Antibody Fv designs against the S4 RNA-binding domain of Gluconobacter oxydans tyrosine-tRNA ligase

Target sequence: LPAFRVFQEAGLAASGGEARRLIRGGGGRVNDVVVSDENQTFTLDDLRDGVLKVSYGKKKHILLRPV

Starting Fv (heavy chain H: and light chain L:, each numbered sequentially): VH: QVQLPESGPRLVKPSETLSLTCSVSGESISNGFYSWTWIRQHPGKGLEWIGNIDYRGTTKYSPSLKTRLTISIDTSKNQFYLRLNSATAADTAVYYCARQANFELETGDIYRYIDVWGQGTTVTVSS VL: DIVMTQSPLSLPVTPGEPASISCRSSQSLLQSGGKSNLDWYLQKPGQSPQLLIYLNSFQASGVPDRFSGSGSGTYFTLKISRVEAEDVGVYYCMQSLQLPFTFGQGTKVEIK

A model of the two together, with the target as the first chain:
Amino acid sequence: LPAFRVFQEAGLAASGGEARRLIRGGGGRVNDVVVSDENQTFTLDDLRDGVLKVSYGKKKHILLRPV
Amino acid sequence: QVQLPESGPRLVKPSETLSLTCSVSGESISNGFYSWTWIRQHPGKGLEWIGNIDYRGTTKYSPSLKTRLTISIDTSKNQFYLRLNSATAADTAVYYCARQANFELETGDIYRYIDVWGQGTTVTVSS
Amino acid sequence: DIVMTQSPLSLPVTPGEPASISCRSSQSLLQSGGKSNLDWYLQKPGQSPQLLIYLNSFQASGVPDRFSGSGSGTYFTLKISRVEAEDVGVYYCMQSLQLPFTFGQGTKVEIK
């Protein structure tokens, strides 16, 4: 589950290209840590309290959990 | 690059067990965002979902096959398996293993989609 | 089981022209967050299926922008804005809302 896809699917970027630019520009965080590699992958080891917190800026976020 | 080659006997006699292996490379089969799926395609026809398994060993089976079907997983070998007992000519098909992403957003939407398919293996059930 | 019905079953196309394929489900595929659990696959000749569009909204990796999904609920359309020769094959819709997951019968796209 690559980072650029996570941001797009979370609705924080309108396209994969926008998501990649968001990440390269330092505007995206997962679990409050800035993501700098647009192709970074996430697994269950990345969950905090059972979720990934995906953020854009200081106020936009959405929670994502495995099903 | 994730790859999902299928392997197993290509000819199965009627009443015997159809057994296939999917070997997962490029990704750990224990990644809990994914479930591991079998799908088949009958000659000249469309696609049929068979069932899946996740890293915990939890299975979901097509109701039409459930009484004959076992899907299992070996995380140490990074493989999952299909066993279909009491094979008949109706089980002749191309069999695919596949990776399904599964997760939920807090909006209430569940994202389920099959994003990687194996190359497929043809199994013929015939005398 | 949710029945998926595709139309047309055979679609001859001319390169450079638009094309569309419809898919109808026997039950609504709409989720509470607004996405519909409807995916599109292409099986090119001699190949395994590949994901094109998922949740009728997202392009899979490597899928050209000329492919898009529209519709929601029970009626869905895959659109190809300008058909290319490489787009031939059989297109399937699939619902992933409830088990068992079910596919449409396929639409064969070929150059006329």

All complexes here are computed models, and the binding outcomes drawn from them are predictions, not measurements.

Design 1. H:L105E and H:T107N change CDR-H3, where H:L105 rests against target I62 and L64 and H:T107 only grazes I62. The variant is thought to leave the binder far less able to bind the target, and the starting design remains the baseline. No reliable pose emerges. A carboxylate against two aliphatic side chains is a likely cause, though the changes are not separated.

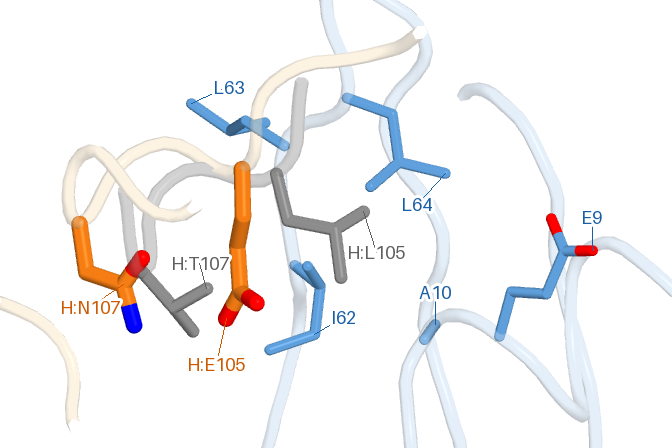
H:L105E and H:T107N near target I62, L63 and L64, with old side chains gray, new ones orange and target residues blue. Each close-up shows one of several predicted models, with close polar atoms joined by dashes; a bond that most other predictions lack is treated as absent in the text.

Design 2. H:T107P replaces only the threonine that grazes target I62. The variant's predicted affinity for the target decreases, and the baseline stays. Its placement on the target is uncertain. Since the threonine contributes little contact, proline may instead be restricting the backbone next to H:E106, which pairs with target L63.

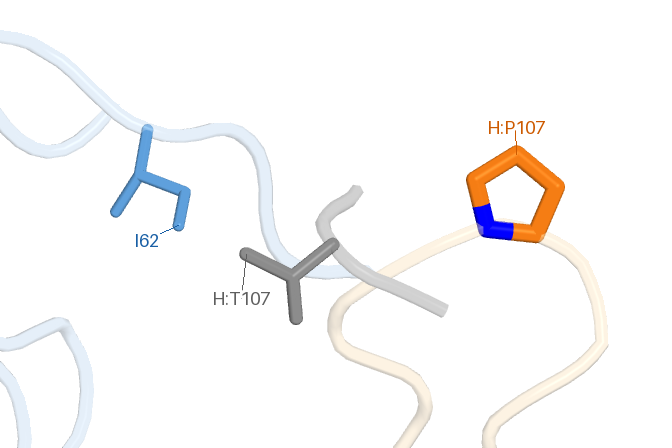
H:T107P laid onto the baseline's pose, beside target I62.

Design 3. H:Y113R replaces a CDR-H3 tyrosine that lies against target E9 and hydrogen-bonds to it. The prediction is that H:Y113R leaves the binder binding much less tightly, so it is dropped. The model finds no dependable complex. Arginine could in principle pair with glutamate, but apparently cannot substitute for a hydroxyl held in place by a rigid ring.

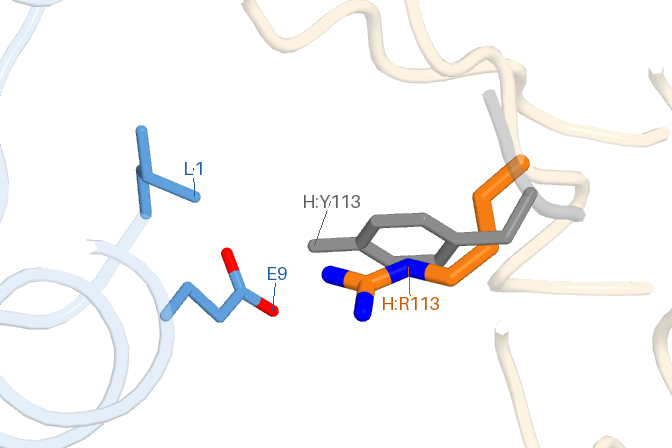
H:Y113R laid onto the baseline's pose, with target L1 and E9.

Design 4. H:F33Y adds a hydroxyl to the CDR-H1 phenylalanine nestled among target L1, F42, T43, L44, L52, L64 and P66. The modeled outcome is a large loss of binding, and the baseline is unchanged. The binder has no well-defined position. This mostly hydrophobic pocket probably offers the hydroxyl too little room or no partner.

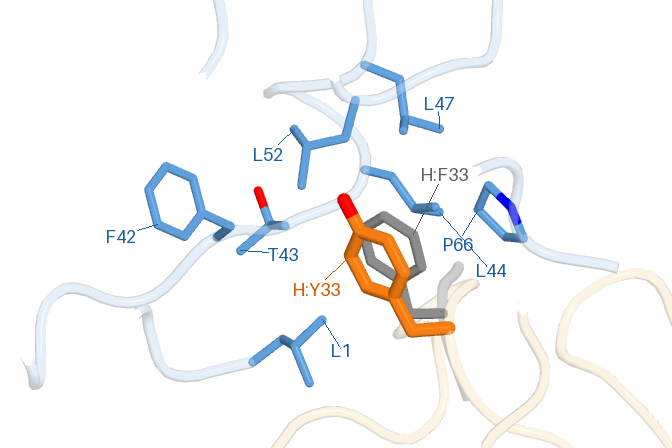
H:F33Y among target L1, F42, T43, L44, L47, L52 and P66.

Design 5. L:Q59S shortens a CDR-L2 residue whose backbone hydrogen-bonds to target R5. Computed for L:Q59S: essentially unaltered binding, so the baseline keeps glutamine. Serine makes the same bond, as expected of a contact that uses the binder's main chain.

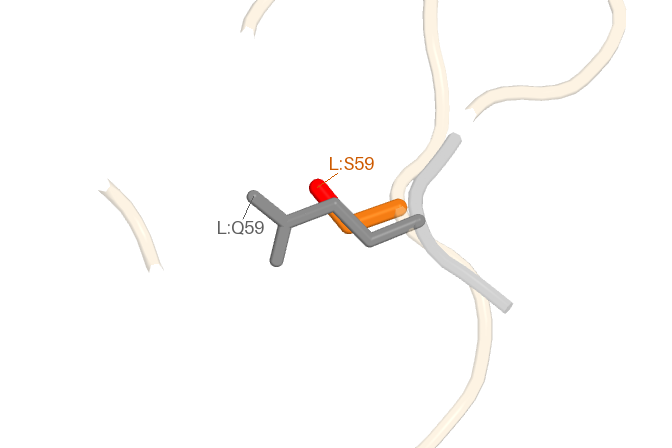
L:Q59S, with no target residue close enough to be drawn.

Design 6. H:F103Y adds a hydroxyl to the CDR-H3 ring that touches target L1, E9 and L64. The variant is predicted to leave the binder better able to bind the target and becomes the baseline. Tyrosine keeps those contacts and adds a hydrogen bond to E9, which likely explains the gain: this ring has a polar partner within reach. Elsewhere, H:D115 forms a salt bridge with target R5, H:N102 meets V67 and H:L105 meets E9. The hydrogen bonds from H:Y111 to the E9 backbone and from L:Q59 to R5 are lost.

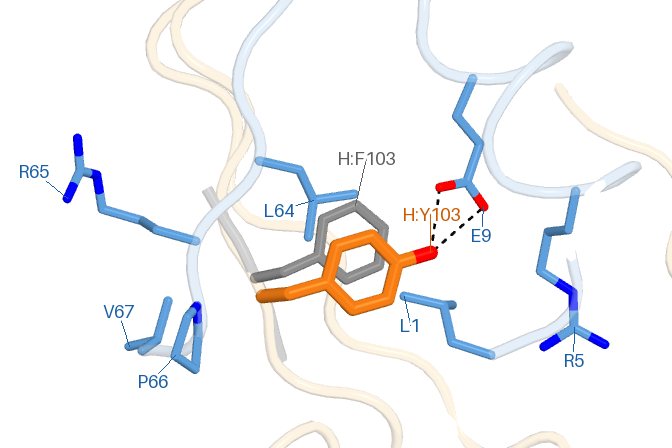
H:F103Y with target L1, R5, E9 and L64 through V67.

Design 7. H:Y111I replaces a CDR-H3 tyrosine lying against target E9, and L:L99S changes a CDR-L3 residue with no lasting target contact. The variant's computed affinity increases, and both changes enter the baseline. Isoleucine still touches E9, while the serine makes no steady contact. H:R56 gains a hydrogen bond to the target V67 backbone, H:L105 shifts from E9 to A10, and H:Y113 takes up packing against E9 as H:Y103 gives it up. The smaller residue at H:111 may let the loop settle better, but neither change is tested alone.

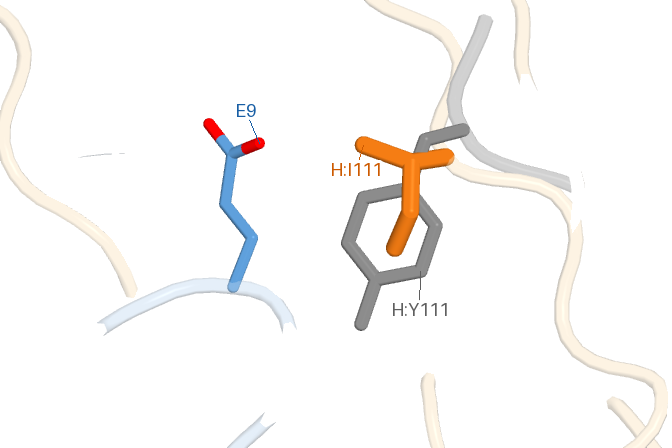
H:Y111I beside target E9.

Design 8. H:E106Y replaces a CDR-H3 glutamate that touches target I62 and L63, bonding to the L63 backbone through both its main chain and its side chain. In the model, H:E106Y leaves the binder binding about as tightly, and it is not adopted. Tyrosine keeps the main-chain bond and contacts target V51, L63, L64 and R65, while H:T107 settles against I62. The broader packing may simply offset the lost side-chain bond.

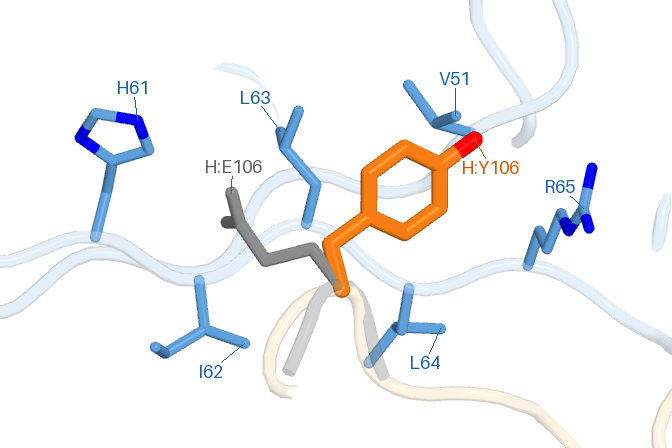
H:E106Y with target V51 and H61 through R65.

Design 9. L:K35N and L:Y54F come together. In the current baseline, L:K35 of CDR-L1 hydrogen-bonds to the target E9 backbone, and framework residue L:Y54 lies against E9 and hydrogen-bonds to R5 and E9. The predicted outcome is a large loss of binding, so the baseline stands. Asparagine hardly reaches E9, and phenylalanine touches R5 and E9 without bonding to them. H:I111 and L:F58 also lose E9, and H:L105 loses A10. Both changes remove hydrogen bonds to the target helix, so either could be responsible.

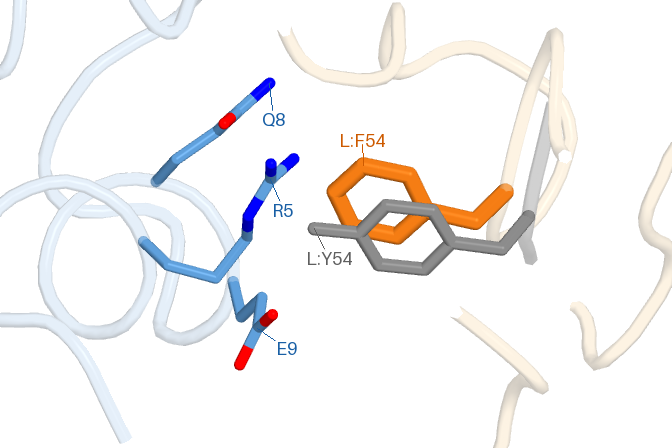
L:Y54F beside target R5, Q8 and E9.

Design 10. H:T107D puts an acid in place of the threonine at the fringe of target I62. Computed for H:T107D: about the same binding, with no update to the baseline. Aspartate makes no persistent target contact. This tolerance fits a backbone explanation for the proline in design 2, and points to H:L105E as the likelier problem in design 1.

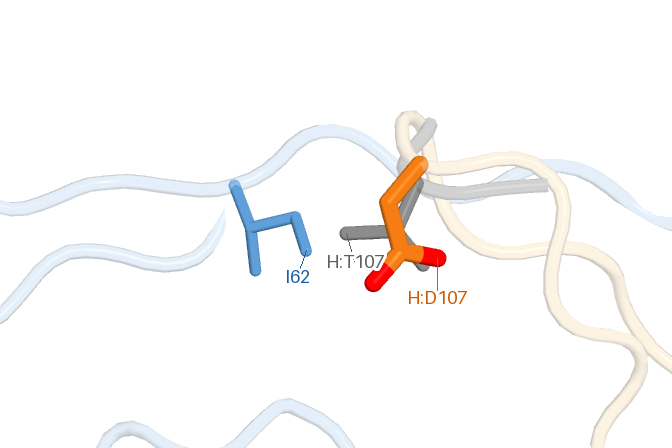
H:T107D near target I62.

Design 11. L:L97T and L:Q98H change neighboring CDR-L3 residues, neither in steady contact with the target. The variant is expected to leave the binder better able to bind, and both changes are carried into the baseline. The new residues also stay clear of the interface, so the contacts do not explain the gain.

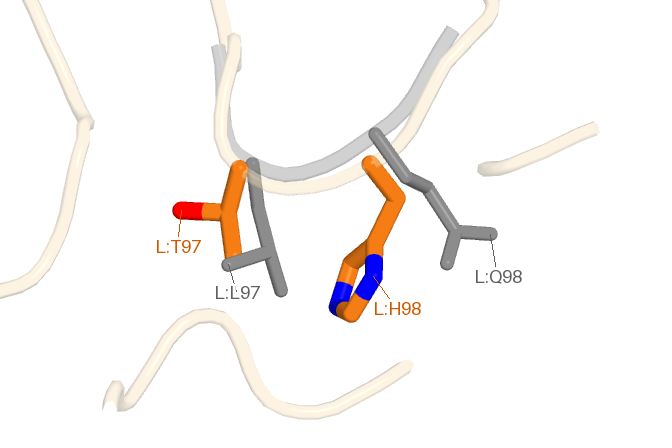
L:L97T and L:Q98H, with no target residue close enough to be drawn.

Design 12. H:I111K and L:F58E put charges at two nonpolar positions: H:I111 touches target E9, and L:F58 of CDR-L2 covers Q8 and E9. The variant's predicted affinity decreases sharply, and neither change is kept. No trustworthy binding mode appears. A glutamate at L:58 may repel E9, and both changes reduce the nonpolar cover around it, but their shares are unknown.

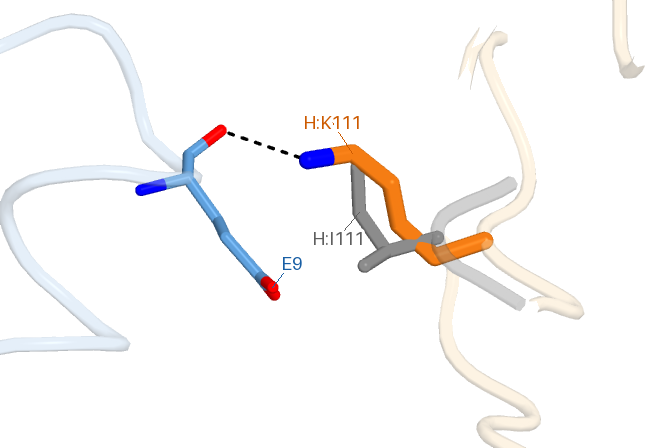
H:I111K beside target E9.

Design 13. H:S30N changes a CDR-H1 serine that just brushes target L44, and L:Y54P removes the tyrosine bonded to target R5 and E9. By prediction, the pair leaves the binder binding far less tightly, and the baseline holds. Asparagine brushes L44 much as serine does, while proline has no sustained target contact. L:F58 moves off E9 and reaches A14 and S15, and L:S61 loses its hydrogen bond to R5. The disruption centers on the light chain, which suggests L:Y54P as the main cause.

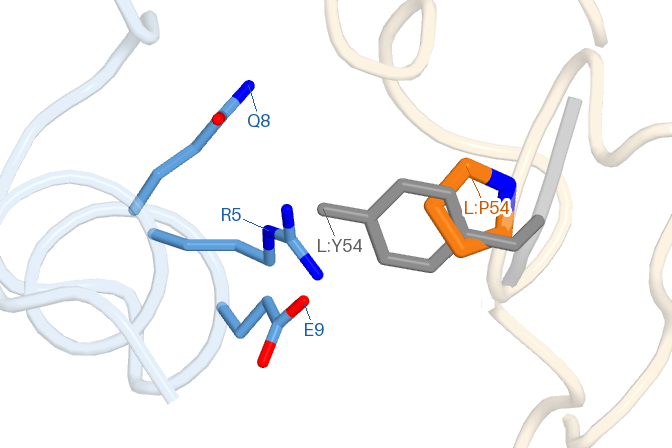
L:Y54P with target R5, Q8 and E9.

Design 14. L:Y54W enlarges the ring that bonds to target R5 and E9, and L:F58S removes the ring covering Q8 and E9. The computed outcome is a large loss of binding, and both are discarded. Tryptophan lies against Q8 and E9 without the tyrosine's hydrogen bonds, and serine scarcely meets Q8. Target R5 loses its bond to L:S61 and sits near the like-charged H:R99, and H:L105 loses A10. New packing of H:Y103 on E9 and H:D115 on R5 apparently cannot compensate.

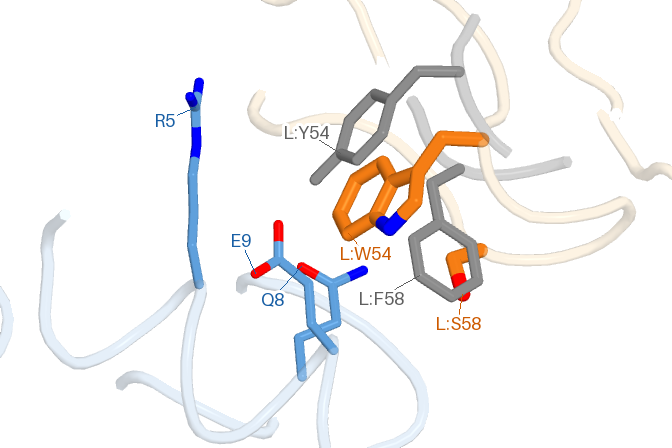
L:Y54W and L:F58S with target R5, Q8 and E9.

Design 15. H:Y103W and H:E104D alter adjacent CDR-H3 residues. H:Y103 touches target L1 and L64 and bonds to E9, while H:E104 holds R65 by a main-chain hydrogen bond and a salt bridge. Computed for the pair: much weaker binding, leaving the baseline in place. The modeled complex is too uncertain to read. Tryptophan is bulkier and lacks the hydroxyl, and aspartate has a shorter reach toward R65, so either may upset the fit.

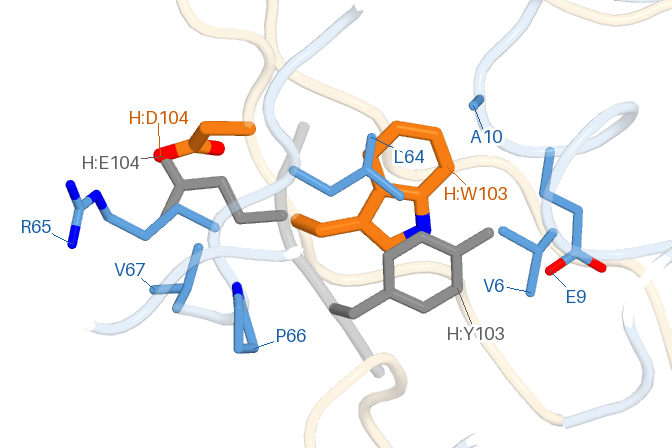
H:Y103W and H:E104D with target V6, E9, A10 and L64 through V67.

Design 16. H:Y113F removes only the hydroxyl from a tyrosine that touches and hydrogen-bonds to target E9. The variant is predicted to leave the binder far less able to bind, so tyrosine stays. The ring now contacts R5 instead of E9. L:Y54 and L:S61 lose their bonds to R5 and H:L105 loses A10, although H:D115 gains a salt bridge with R5 and H:F33 reaches target L47. Taken with design 3, this suggests that the tyrosine hydroxyl helps organize the whole contact with the helix.

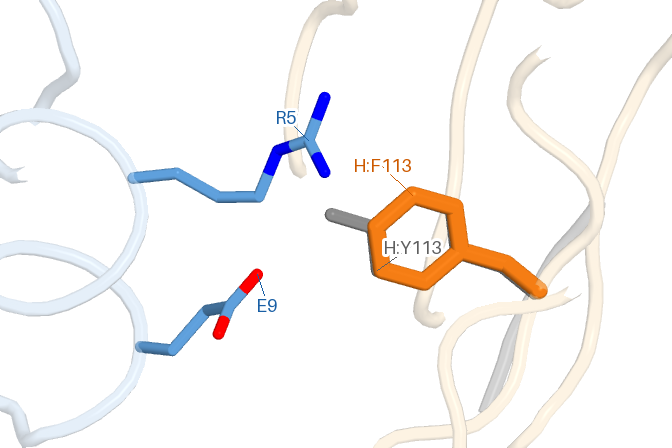
H:Y113F with target R5 and E9.

Design 17. L:Q59R places a long, positive side chain at a position whose backbone is again bonded to target R5 in the baseline. The variant's modeled affinity is maintained, and the baseline does not change. The backbone bond persists, as it does with serine, so the side chain here seems to matter little.

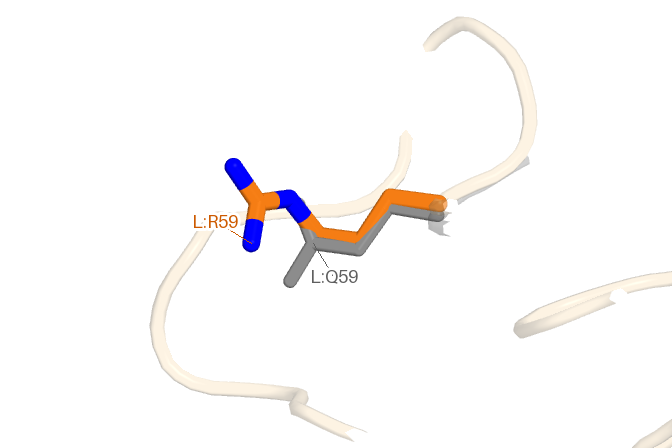
L:Q59R, with no target residue near enough to show.

Design 18. H:L105F enlarges the leucine against target A10, I62 and L64, and L:Y54T shrinks the tyrosine bonded to R5 and E9. The pair is expected to leave the binder binding much less tightly and is not kept. Phenylalanine retains the leucine's contacts and adds E9, but threonine falls out of steady contact. L:K35 and L:L55 take up packing against E9 as H:I111 and H:Y113 lose it, and L:S61 loses its bond to R5. Removing L:Y54 is the likelier cause, though crowding by phenylalanine cannot be excluded.

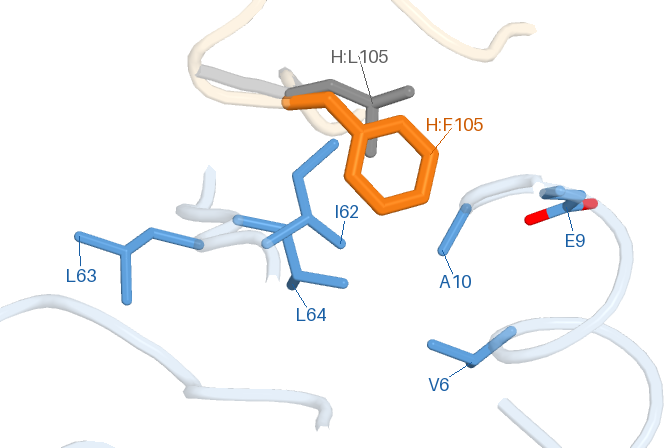
H:L105F with target V6, E9, A10, I62, L63 and L64.

The best design overall is design 11, which carries H:F103Y, H:Y111I, L:L97T, L:Q98H and L:L99S. It is predicted to bind far better than the starting Fv, and its interface is modeled with confidence.

Final sequence: VH: QVQLPESGPRLVKPSETLSLTCSVSGESISNGFYSWTWIRQHPGKGLEWIGNIDYRGTTKYSPSLKTRLTISIDTSKNQFYLRLNSATAADTAVYYCARQANYELETGDIIRYIDVWGQGTTVTVSS VL: DIVMTQSPLSLPVTPGEPASISCRSSQSLLQSGGKSNLDWYLQKPGQSPQLLIYLNSFQASGVPDRFSGSGSGTYFTLKISRVEAEDVGVYYCMQSTHSPFTFGQGTKVEIK

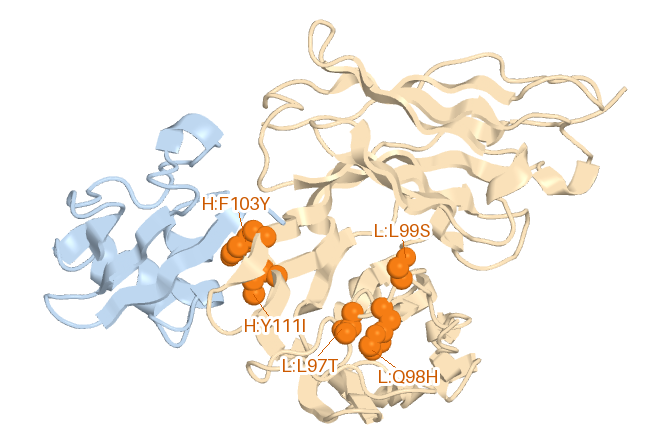
The final complex, with the target pale blue, the binder pale orange and side chains that differ from the start as orange spheres.

Against this target, the predictions favor tyrosines around E9 on the helix. H:Y103, H:Y113 and L:Y54 each hydrogen-bond to it, and L:Y54 also bonds to target R5, as do L:S61 and the L:Q59 backbone. Single changes support the hydroxyls at H:103 and H:113. Every replacement of L:Y54 fares much worse, though always alongside a second change. Nonpolar cover from H:I111 and L:F58 completes this site, and charging both is disfavored.

The predictions also favor hydrophobic side chains on the target's nonpolar surface: phenylalanine without a hydroxyl at H:33, among L1, F42, T43, L64 and P66, and leucine at H:105, against A10, I62 and L64, where an acid is best avoided. Along the target strand, H:E104 and H:E106 pair their backbones with R65 and L63, with H:E104 adding a salt bridge. Proline next door at H:107 is disfavored.

There is more freedom at H:106, which accepts tyrosine, at H:107, which accepts aspartate, and at L:59, which accepts serine or arginine, although none of these improves predicted binding. The CDR-L3 changes accompany predicted gains without steady target contact, so they offer no rule about interface chemistry.